Client: The site features an exposed leucine, set among polar residues on a helix of a DUF3572 domain-containing protein from Alphaproteobacteria.

The target sequence is: MKQEQAEVIALQAITFISSEERALHGFLAQSGAGIDDLQSNLTDPAFLAGILDFLLSDESALLVFCEQAEIEPQLIVSARRALPGAENLWDG

The starting nanobody is: QLQLVETGGGLVKPGGSLRLSCVVSGFSIRINAMAWVRQAPGKELEWVSSIFDGVSLTYYEDSVKGRFTISTDNAKNTLYLQMSSLKPEDTAVYYCARDLGLRKNIEVDHWGQGTQVTVSS

Here is the predicted structure of the unmutated complex.
Amino acid sequence: MKQEQAEVIALQAITFISSEERALHGFLAQSGAGIDDLQSNLTDPAFLAGILDFLLSDESALLVFCEQAEIEPQLIVSARRALPGAENLWDG
Amino acid sequence: QLQLVETGGGLVKPGGSLRLSCVVSGFSIRINAMAWVRQAPGKELEWVSSIFDGVSLTYYEDSVKGRFTISTDNAKNTLYLQMSSLKPEDTAVYYCARDLGLRKNIEVDHWGQGTQVTVSS
Repeated sequence: MKQEQAEVIALQAITFISSEERALHGFLAQSGAGIDDLQSNLTDPAFLAGILDFLLSDESALLVFCEQAEIEPQLIVSARRALPGAENLWDG
Repeated sequence: QLQLVETGGGLVKPGGSLRLSCVVSGFSIRINAMAWVRQAPGKELEWVSSIFDGVSLTYYEDSVKGRFTISTDNAKNTLYLQMSSLKPEDTAVYYCARDLGLRKNIEVDHWGQGTQVTVSS
């Protein structure tokens, strides 16, 4: 997967998180980020990677997102691997 | 069925204005990146503008900044391109597309049949 496609998937995830109160609260609590960070970091690949990290850590949020966006859950893993800081996720 | 239908093209004099519309069915434009691309006769496809409405991002090719405005109406699932101060160089077939990348690279998976814009005296 190209990094640009992974960034679009992460933006779709931000749209989902911003519209779902429980997902938003969970993201802010886990990341320590403020609501303003969701708007000011939209072009930062490292921030976008953190969005996908949140989804991959919250199976319930991940499955709802994937259903709404019509994305296979395995594609989220592929998207994460195309973004910065993926070396700890890779073991093969 | 994914379907994108462009309308609103026509013949206009230099300095004139047109508003292009793209009615989308089969997916939501709010949760996707959308783009306008164009192709002049005998030339390669040129990216014009992109929008991701769900996160309020818009981008424009340098030659159209200040003259073109991309927008959406999510209730009608419709993408727009408001064109003003049109120049003969803007003559092209304009396509709306679902964009897999937001900037400068033309990475689209679906597009419509296009609408002709002709700017001529």

How do they meet?

Consultant: Every structure and outcome here is a prediction, untested by experiment. Numbering runs sequentially along each chain, which makes that leucine Leu11. In the binder's CDR2, Phe52 rests on target Leu11 and Gln12, Val55 on Ile14 and Leu42, and Leu57 on Leu11 and Leu42. In CDR1, Arg30 lies against target Thr15, and Ile31 makes a backbone hydrogen bond to Gln12. In CDR3, Arg103 and Glu107 form salt bridges with target Glu7 and Lys2 respectively, while Asn105 hydrogen-bonds to Glu4.

Client: Could Ile31→Thr with Arg103→Lys give the binder a tighter hold?

Consultant: Yes, a tighter predicted hold, so this variant becomes the incumbent, the design that further changes build on. Thr31 keeps the backbone bond to target Gln12. Lys103 gives up the bridge to target Glu7 and only grazes Glu4, but binder Ala33 and Leu100 now settle against target Val8 and Gln5. That added packing may explain the gain.

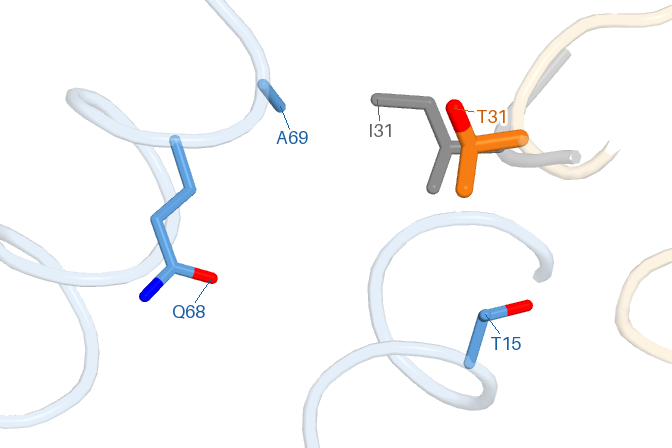
Ile31→Thr is shown with target Thr15, Gln68 and Ala69, the old side chain gray, the new one orange and the target residues blue. Throughout, dashed lines are the polar contacts of just the one model drawn; the text follows the consensus of the predictions, so the two can differ.

Client: Do Asn32→Ser, Tyr59→Leu and Leu100→Ser weaken or strengthen the grip?

Consultant: They weaken the modelled grip. In the incumbent, Leu100 lies against target Gln5, while Asn32 and Tyr59 brush target Gln12 and Thr43. The variant cannot be placed reliably, so lost packing from the smaller Ser100 is only a plausible cause.

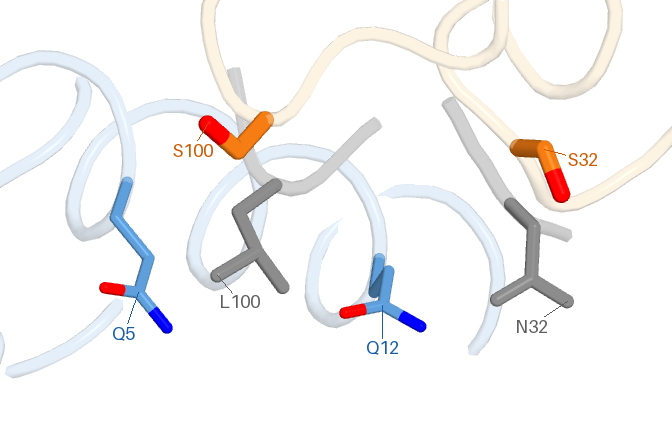
Leu100→Ser and Asn32→Ser appear with target Gln5 and Gln12.

Client: Do Thr31→His and Val55→Asp leave binding unchanged?

Consultant: No, predicted binding drops sharply, and no dependable pose emerges. Aspartate would put a charge against target Ile14 and Leu42, where valine suits the oily surface. Histidine might also disturb the backbone bond to target Gln12.

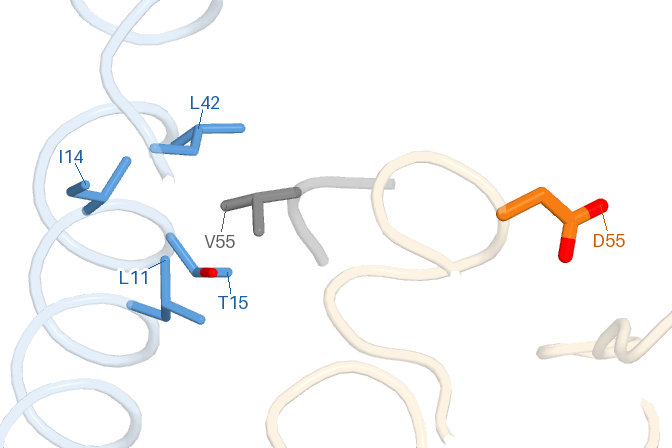
Val55→Asp is laid onto the earlier pose beside target Leu11, Ile14, Thr15 and Leu42.

Client: Rate Gly54→Asn with Val55→Leu as positive, negative or null for affinity.

Consultant: Strongly negative, by prediction. Gly54 skims target Thr15, and Val55 fits against target Ile14 and Leu42. Leucine is still hydrophobic, so added bulk at either position may be the trouble, though the new arrangement is uncertain.

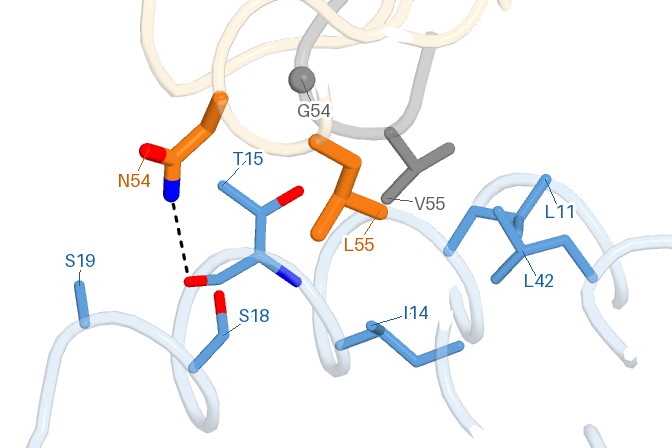
Val55→Leu and Gly54→Asn appear with target Leu11, Ile14, Thr15 and Leu42.

Client: Could Asn32→Pro with Leu100→Asp tighten the hold?

Consultant: No, a much looser hold is expected, with no clear docking. Aspartate removes the nonpolar side chain lying on target Gln5, and proline may distort CDR1 near target Gln12.

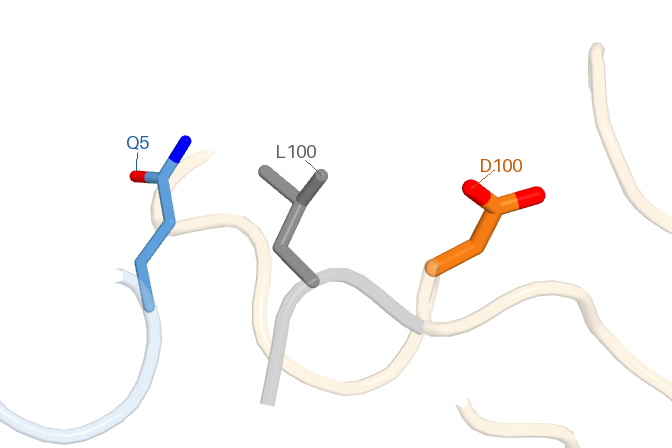
Leu100→Asp is laid onto the earlier pose beside target Gln5.

Client: Do Lys103→Arg, Lys104→Asp and Asn105→Ser weaken or strengthen the grip?

Consultant: Neither, the computed grip is essentially unchanged, and the incumbent stays. Arg103 restores the bridge to target Glu7, but position 104, previously free of steady contact, brings a negative charge near target Glu4. These effects may cancel. Ser105 grazes Glu4 as asparagine does.

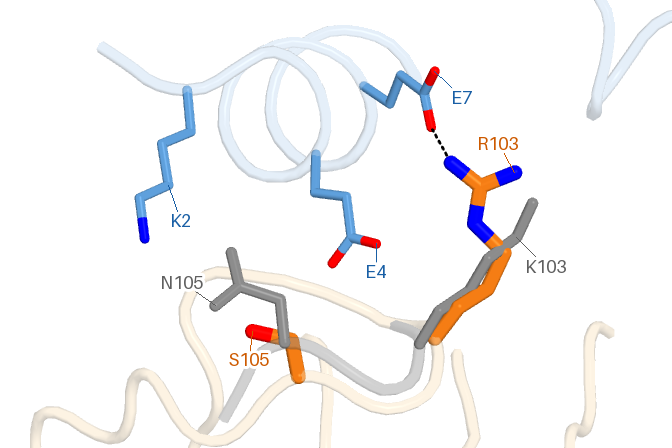
Lys103→Arg and Asn105→Ser appear with target Lys2, Glu4 and Glu7.

Client: Do Leu100→Tyr and Asn105→Glu leave binding unchanged?

Consultant: No, predicted binding goes down. Position 100 still rests on target Gln5 and position 105 still brushes target Glu4, so the contacts do not explain it. Repulsion between the glutamates is one possibility.

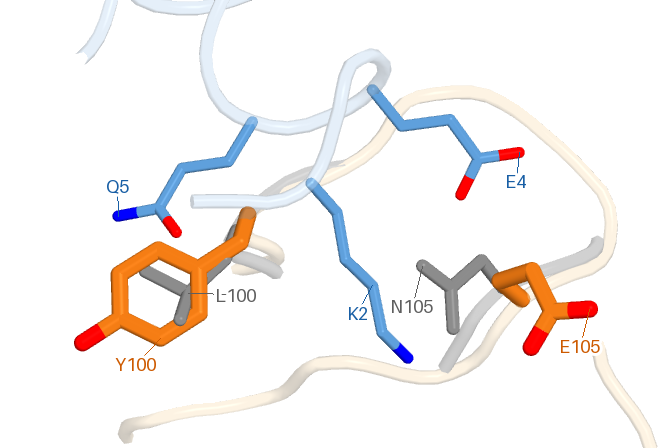
Leu100→Tyr and Asn105→Glu appear with target Lys2, Glu4 and Gln5.

Client: How do Gly54→Ile, Leu102→Phe and Asn105→Gly rate for affinity?

Consultant: Strongly negative, as modelled. The original residues make only glancing contact: Gly54 with target Thr15, Leu102 with Val8 and Leu11, and Asn105 with Glu4. The two larger side chains may crowd the helix, but there is no trustworthy pose to confirm it.

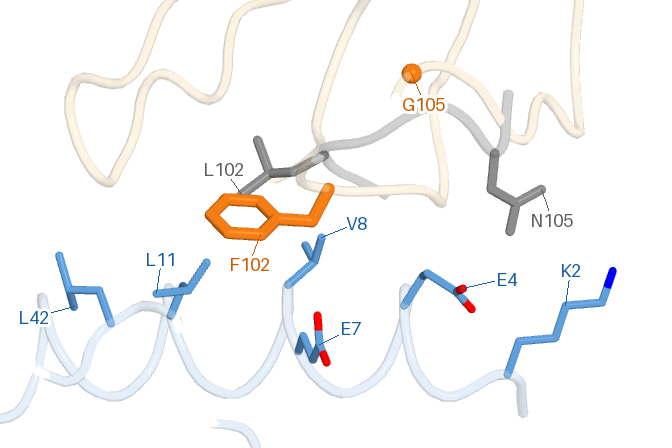
Leu102→Phe and Asn105→Gly appear with target Glu4, Glu7, Val8 and Leu11.

Client: Could Phe52→Leu with Gly101→Leu give a tighter hold?

Consultant: No, the predicted hold is looser and the placement unresolved. Phe52 spans target Val8, Leu11 and Gln12 in the incumbent, and leucine probably covers less. Gly101 skims target Glu4 and Val8, where a side chain may not fit.

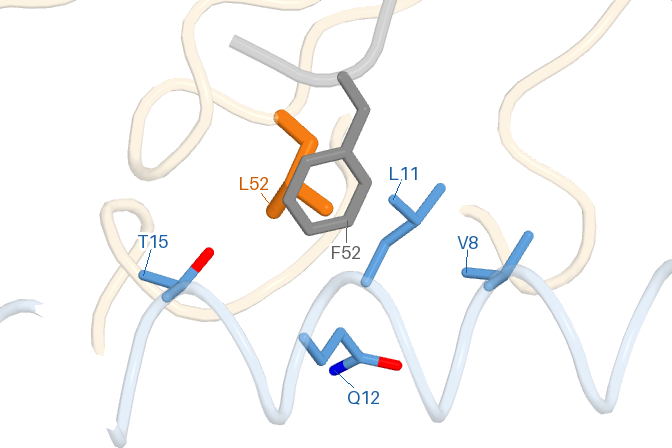
Phe52→Leu appears with target Val8, Leu11, Gln12 and Thr15.

Client: Does Phe52→Leu paired with Thr31→Asp weaken or strengthen the grip?

Consultant: It greatly weakens the expected grip. The ring over target Leu11 is gone, a charge arrives at the residue bonded to target Gln12, and no reliable pose remains. Both Leu52 variants fare poorly, which suggests that the ring matters, though neither isolates it.

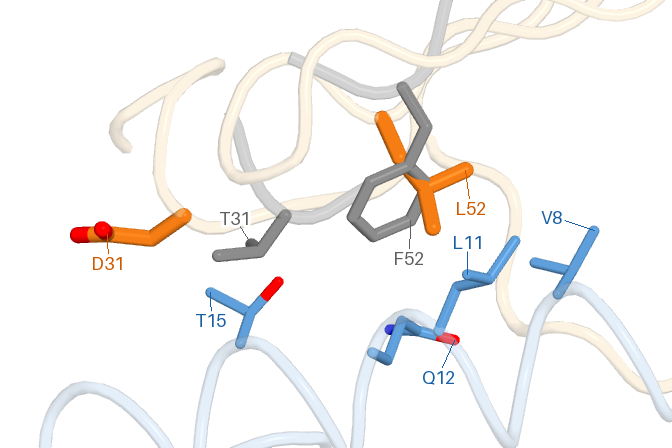
Phe52→Leu and Thr31→Asp appear with target Val8, Leu11, Gln12 and Thr15.

Client: Do Arg30→Thr and Lys103→Glu leave binding unchanged?

Consultant: No, computed binding falls steeply. The incumbent's Arg30 and Lys103 merely graze target Thr15 and Glu4. The variant's position is unclear, but Glu103 could be repelled by target Glu4 and Glu7.

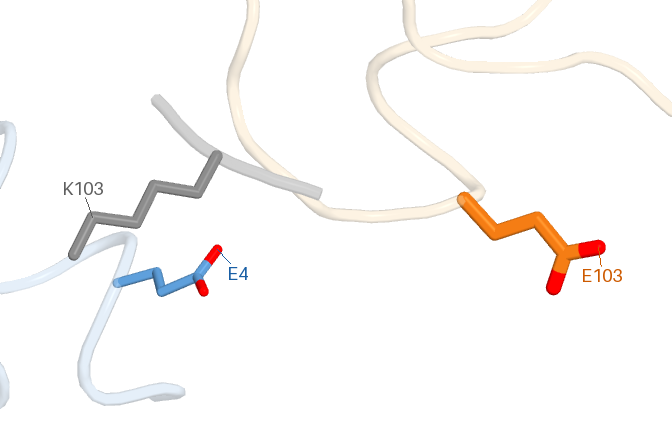
Lys103→Glu is laid onto the earlier pose beside target Glu4.

Client: Rate Ile29→Val, Glu107→Asp and Val108→Ile for affinity.

Consultant: Positive, by prediction, and all three pass into the incumbent. The contacts offer no explanation: the shorter Asp107 loses the packing and salt bridge with target Lys2, and positions 29 and 108 have no steady target contact before or after.

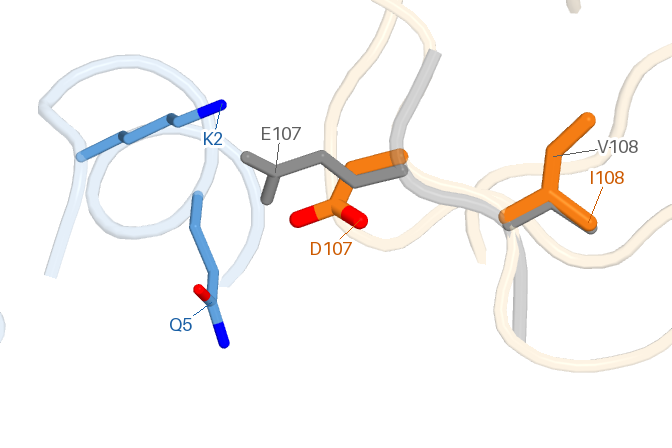
Glu107→Asp and Val108→Ile appear with target Lys2 and Gln5.

Client: Could Phe52→Asn, Tyr59→Phe and Leu100→Met tighten the hold?

Consultant: No, the modelled hold is far looser, without a settled pose. Small, polar asparagine is probably a poor substitute for the ring on target Leu11 and Gln12. The other changes, near target Thr43 and Gln5, may contribute.

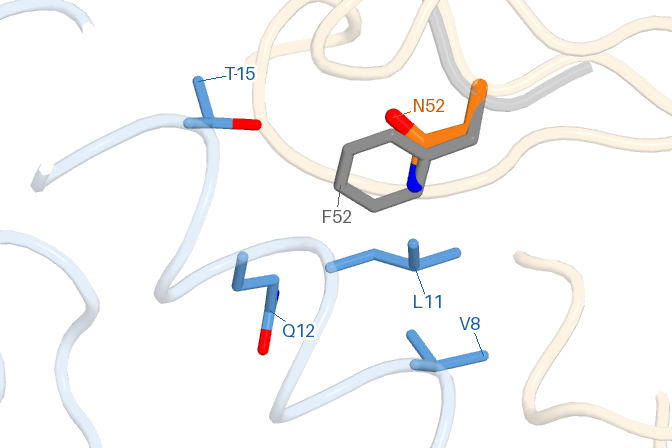
Phe52→Asn is laid onto the earlier pose beside target Val8, Leu11, Gln12 and Thr15.

Client: Do Asp99→Ser and Asn105→Ser weaken or strengthen the grip?

Consultant: They strengthen the predicted grip, making this the incumbent. Ser105 keeps the hydrogen bond that Asn105 by now makes to target Glu4, though not its packing. Binder Asp107 gains a bridge to target Lys2, while coming near the like charge of Glu4. Position 99 has no steady target contact either way, so any effect there may come through loop shape or overall charge.

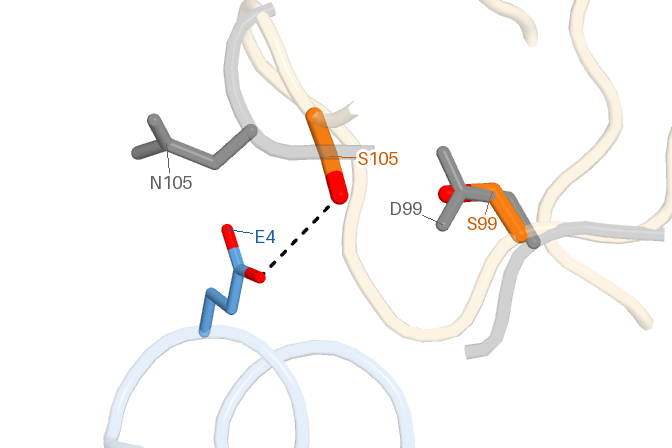
Asn105→Ser and Asp99→Ser appear with target Glu4.

Client: Do Thr31→Asp and Gly54→Pro leave binding unchanged?

Consultant: No, binding is expected to go down. Yet Asp31 keeps the backbone bond to target Gln12, Pro54 sits more fully against target Thr15, and binder Asp107 is no longer close to target Glu4. The cost is not visible in these contacts, and might lie in backbone strain or the added charge.

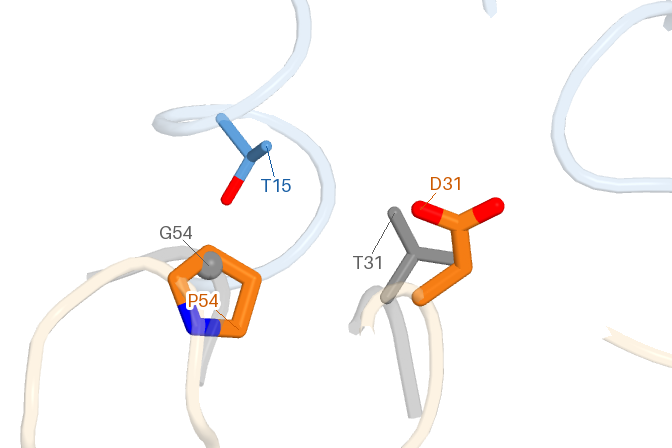
Thr31→Asp and Gly54→Pro appear with target Thr15.

Client: Is Phe52→Gly with Val55→Trp positive, negative or null for affinity?

Consultant: Strongly negative in the prediction, with no convincing placement. Glycine would uncover target Leu11 and Gln12, while tryptophan probably overfills valine's place on target Ile14 and Leu42.

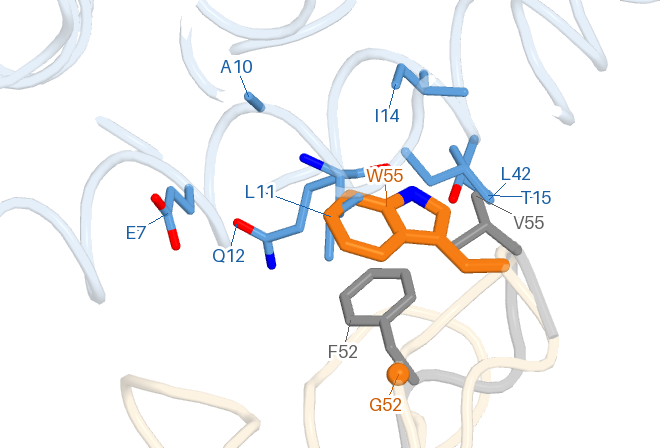
Val55→Trp and Phe52→Gly are laid onto the earlier pose beside target Leu11, Gln12, Ile14 and Leu42.

Client: Could Gly54→Pro, Leu57→Asp and Leu100→Tyr give a tighter hold?

Consultant: No, a far looser computed hold, and the pose is uncertain. Pro54 and Tyr100 can lie against target Thr15 and Gln5, as earlier variants show, although both of those also lose ground. The larger drop here may reflect a charge replacing Leu57 against target Leu11 and Leu42.

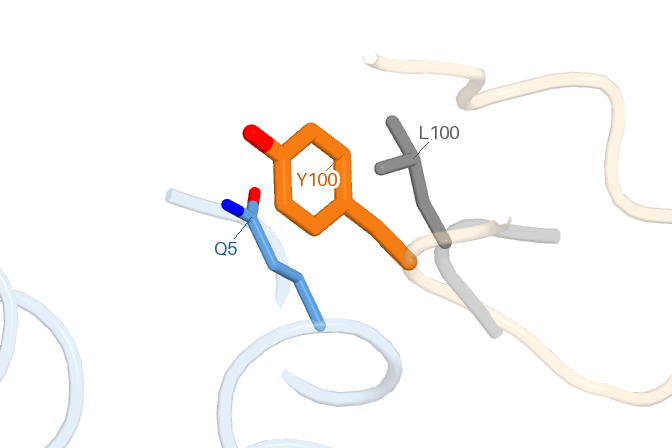
Leu100→Tyr appears with target Gln5.

Client: Which design comes out best?

Consultant: The incumbent carrying Ile29→Val, Ile31→Thr, Asp99→Ser, Arg103→Lys, Asn105→Ser, Glu107→Asp and Val108→Ile. It is predicted to be far better than the start, with moderate confidence in its interface.

Its sequence is: QLQLVETGGGLVKPGGSLRLSCVVSGFSVRTNAMAWVRQAPGKELEWVSSIFDGVSLTYYEDSVKGRFTISTDNAKNTLYLQMSSLKPEDTAVYYCARSLGLKKSIDIDHWGQGTQVTVSS

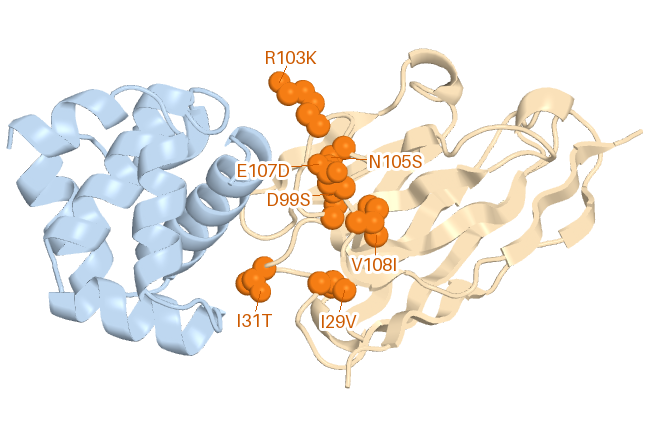
The whole final complex shows the target in pale blue and the binder in pale orange, with side chains that differ from the start as orange spheres.

Client: What does this target want from a binder?

Consultant: The predictions favor a closely fitted hydrophobic center: aromatic Phe52 over target Leu11 and Gln12, compact Val55 on Ile14 and Leu42, and Leu57 on Leu11 and Leu42. Around it, they favor Thr31 with its backbone bond to target Gln12, small Ala33 against Val8, and aliphatic Leu100 against Gln5. At the charged edge, small polar Ser105 bonds to target Glu4, and acidic Asp107 pairs with Lys2.

On the binder, they disfavor losing the ring at 52, replacing Gly54, enlarging Val55, and placing acids at 31, 55, 57, 100, 103 or 105. Every variant combines changes, so each of these preferences is an inference.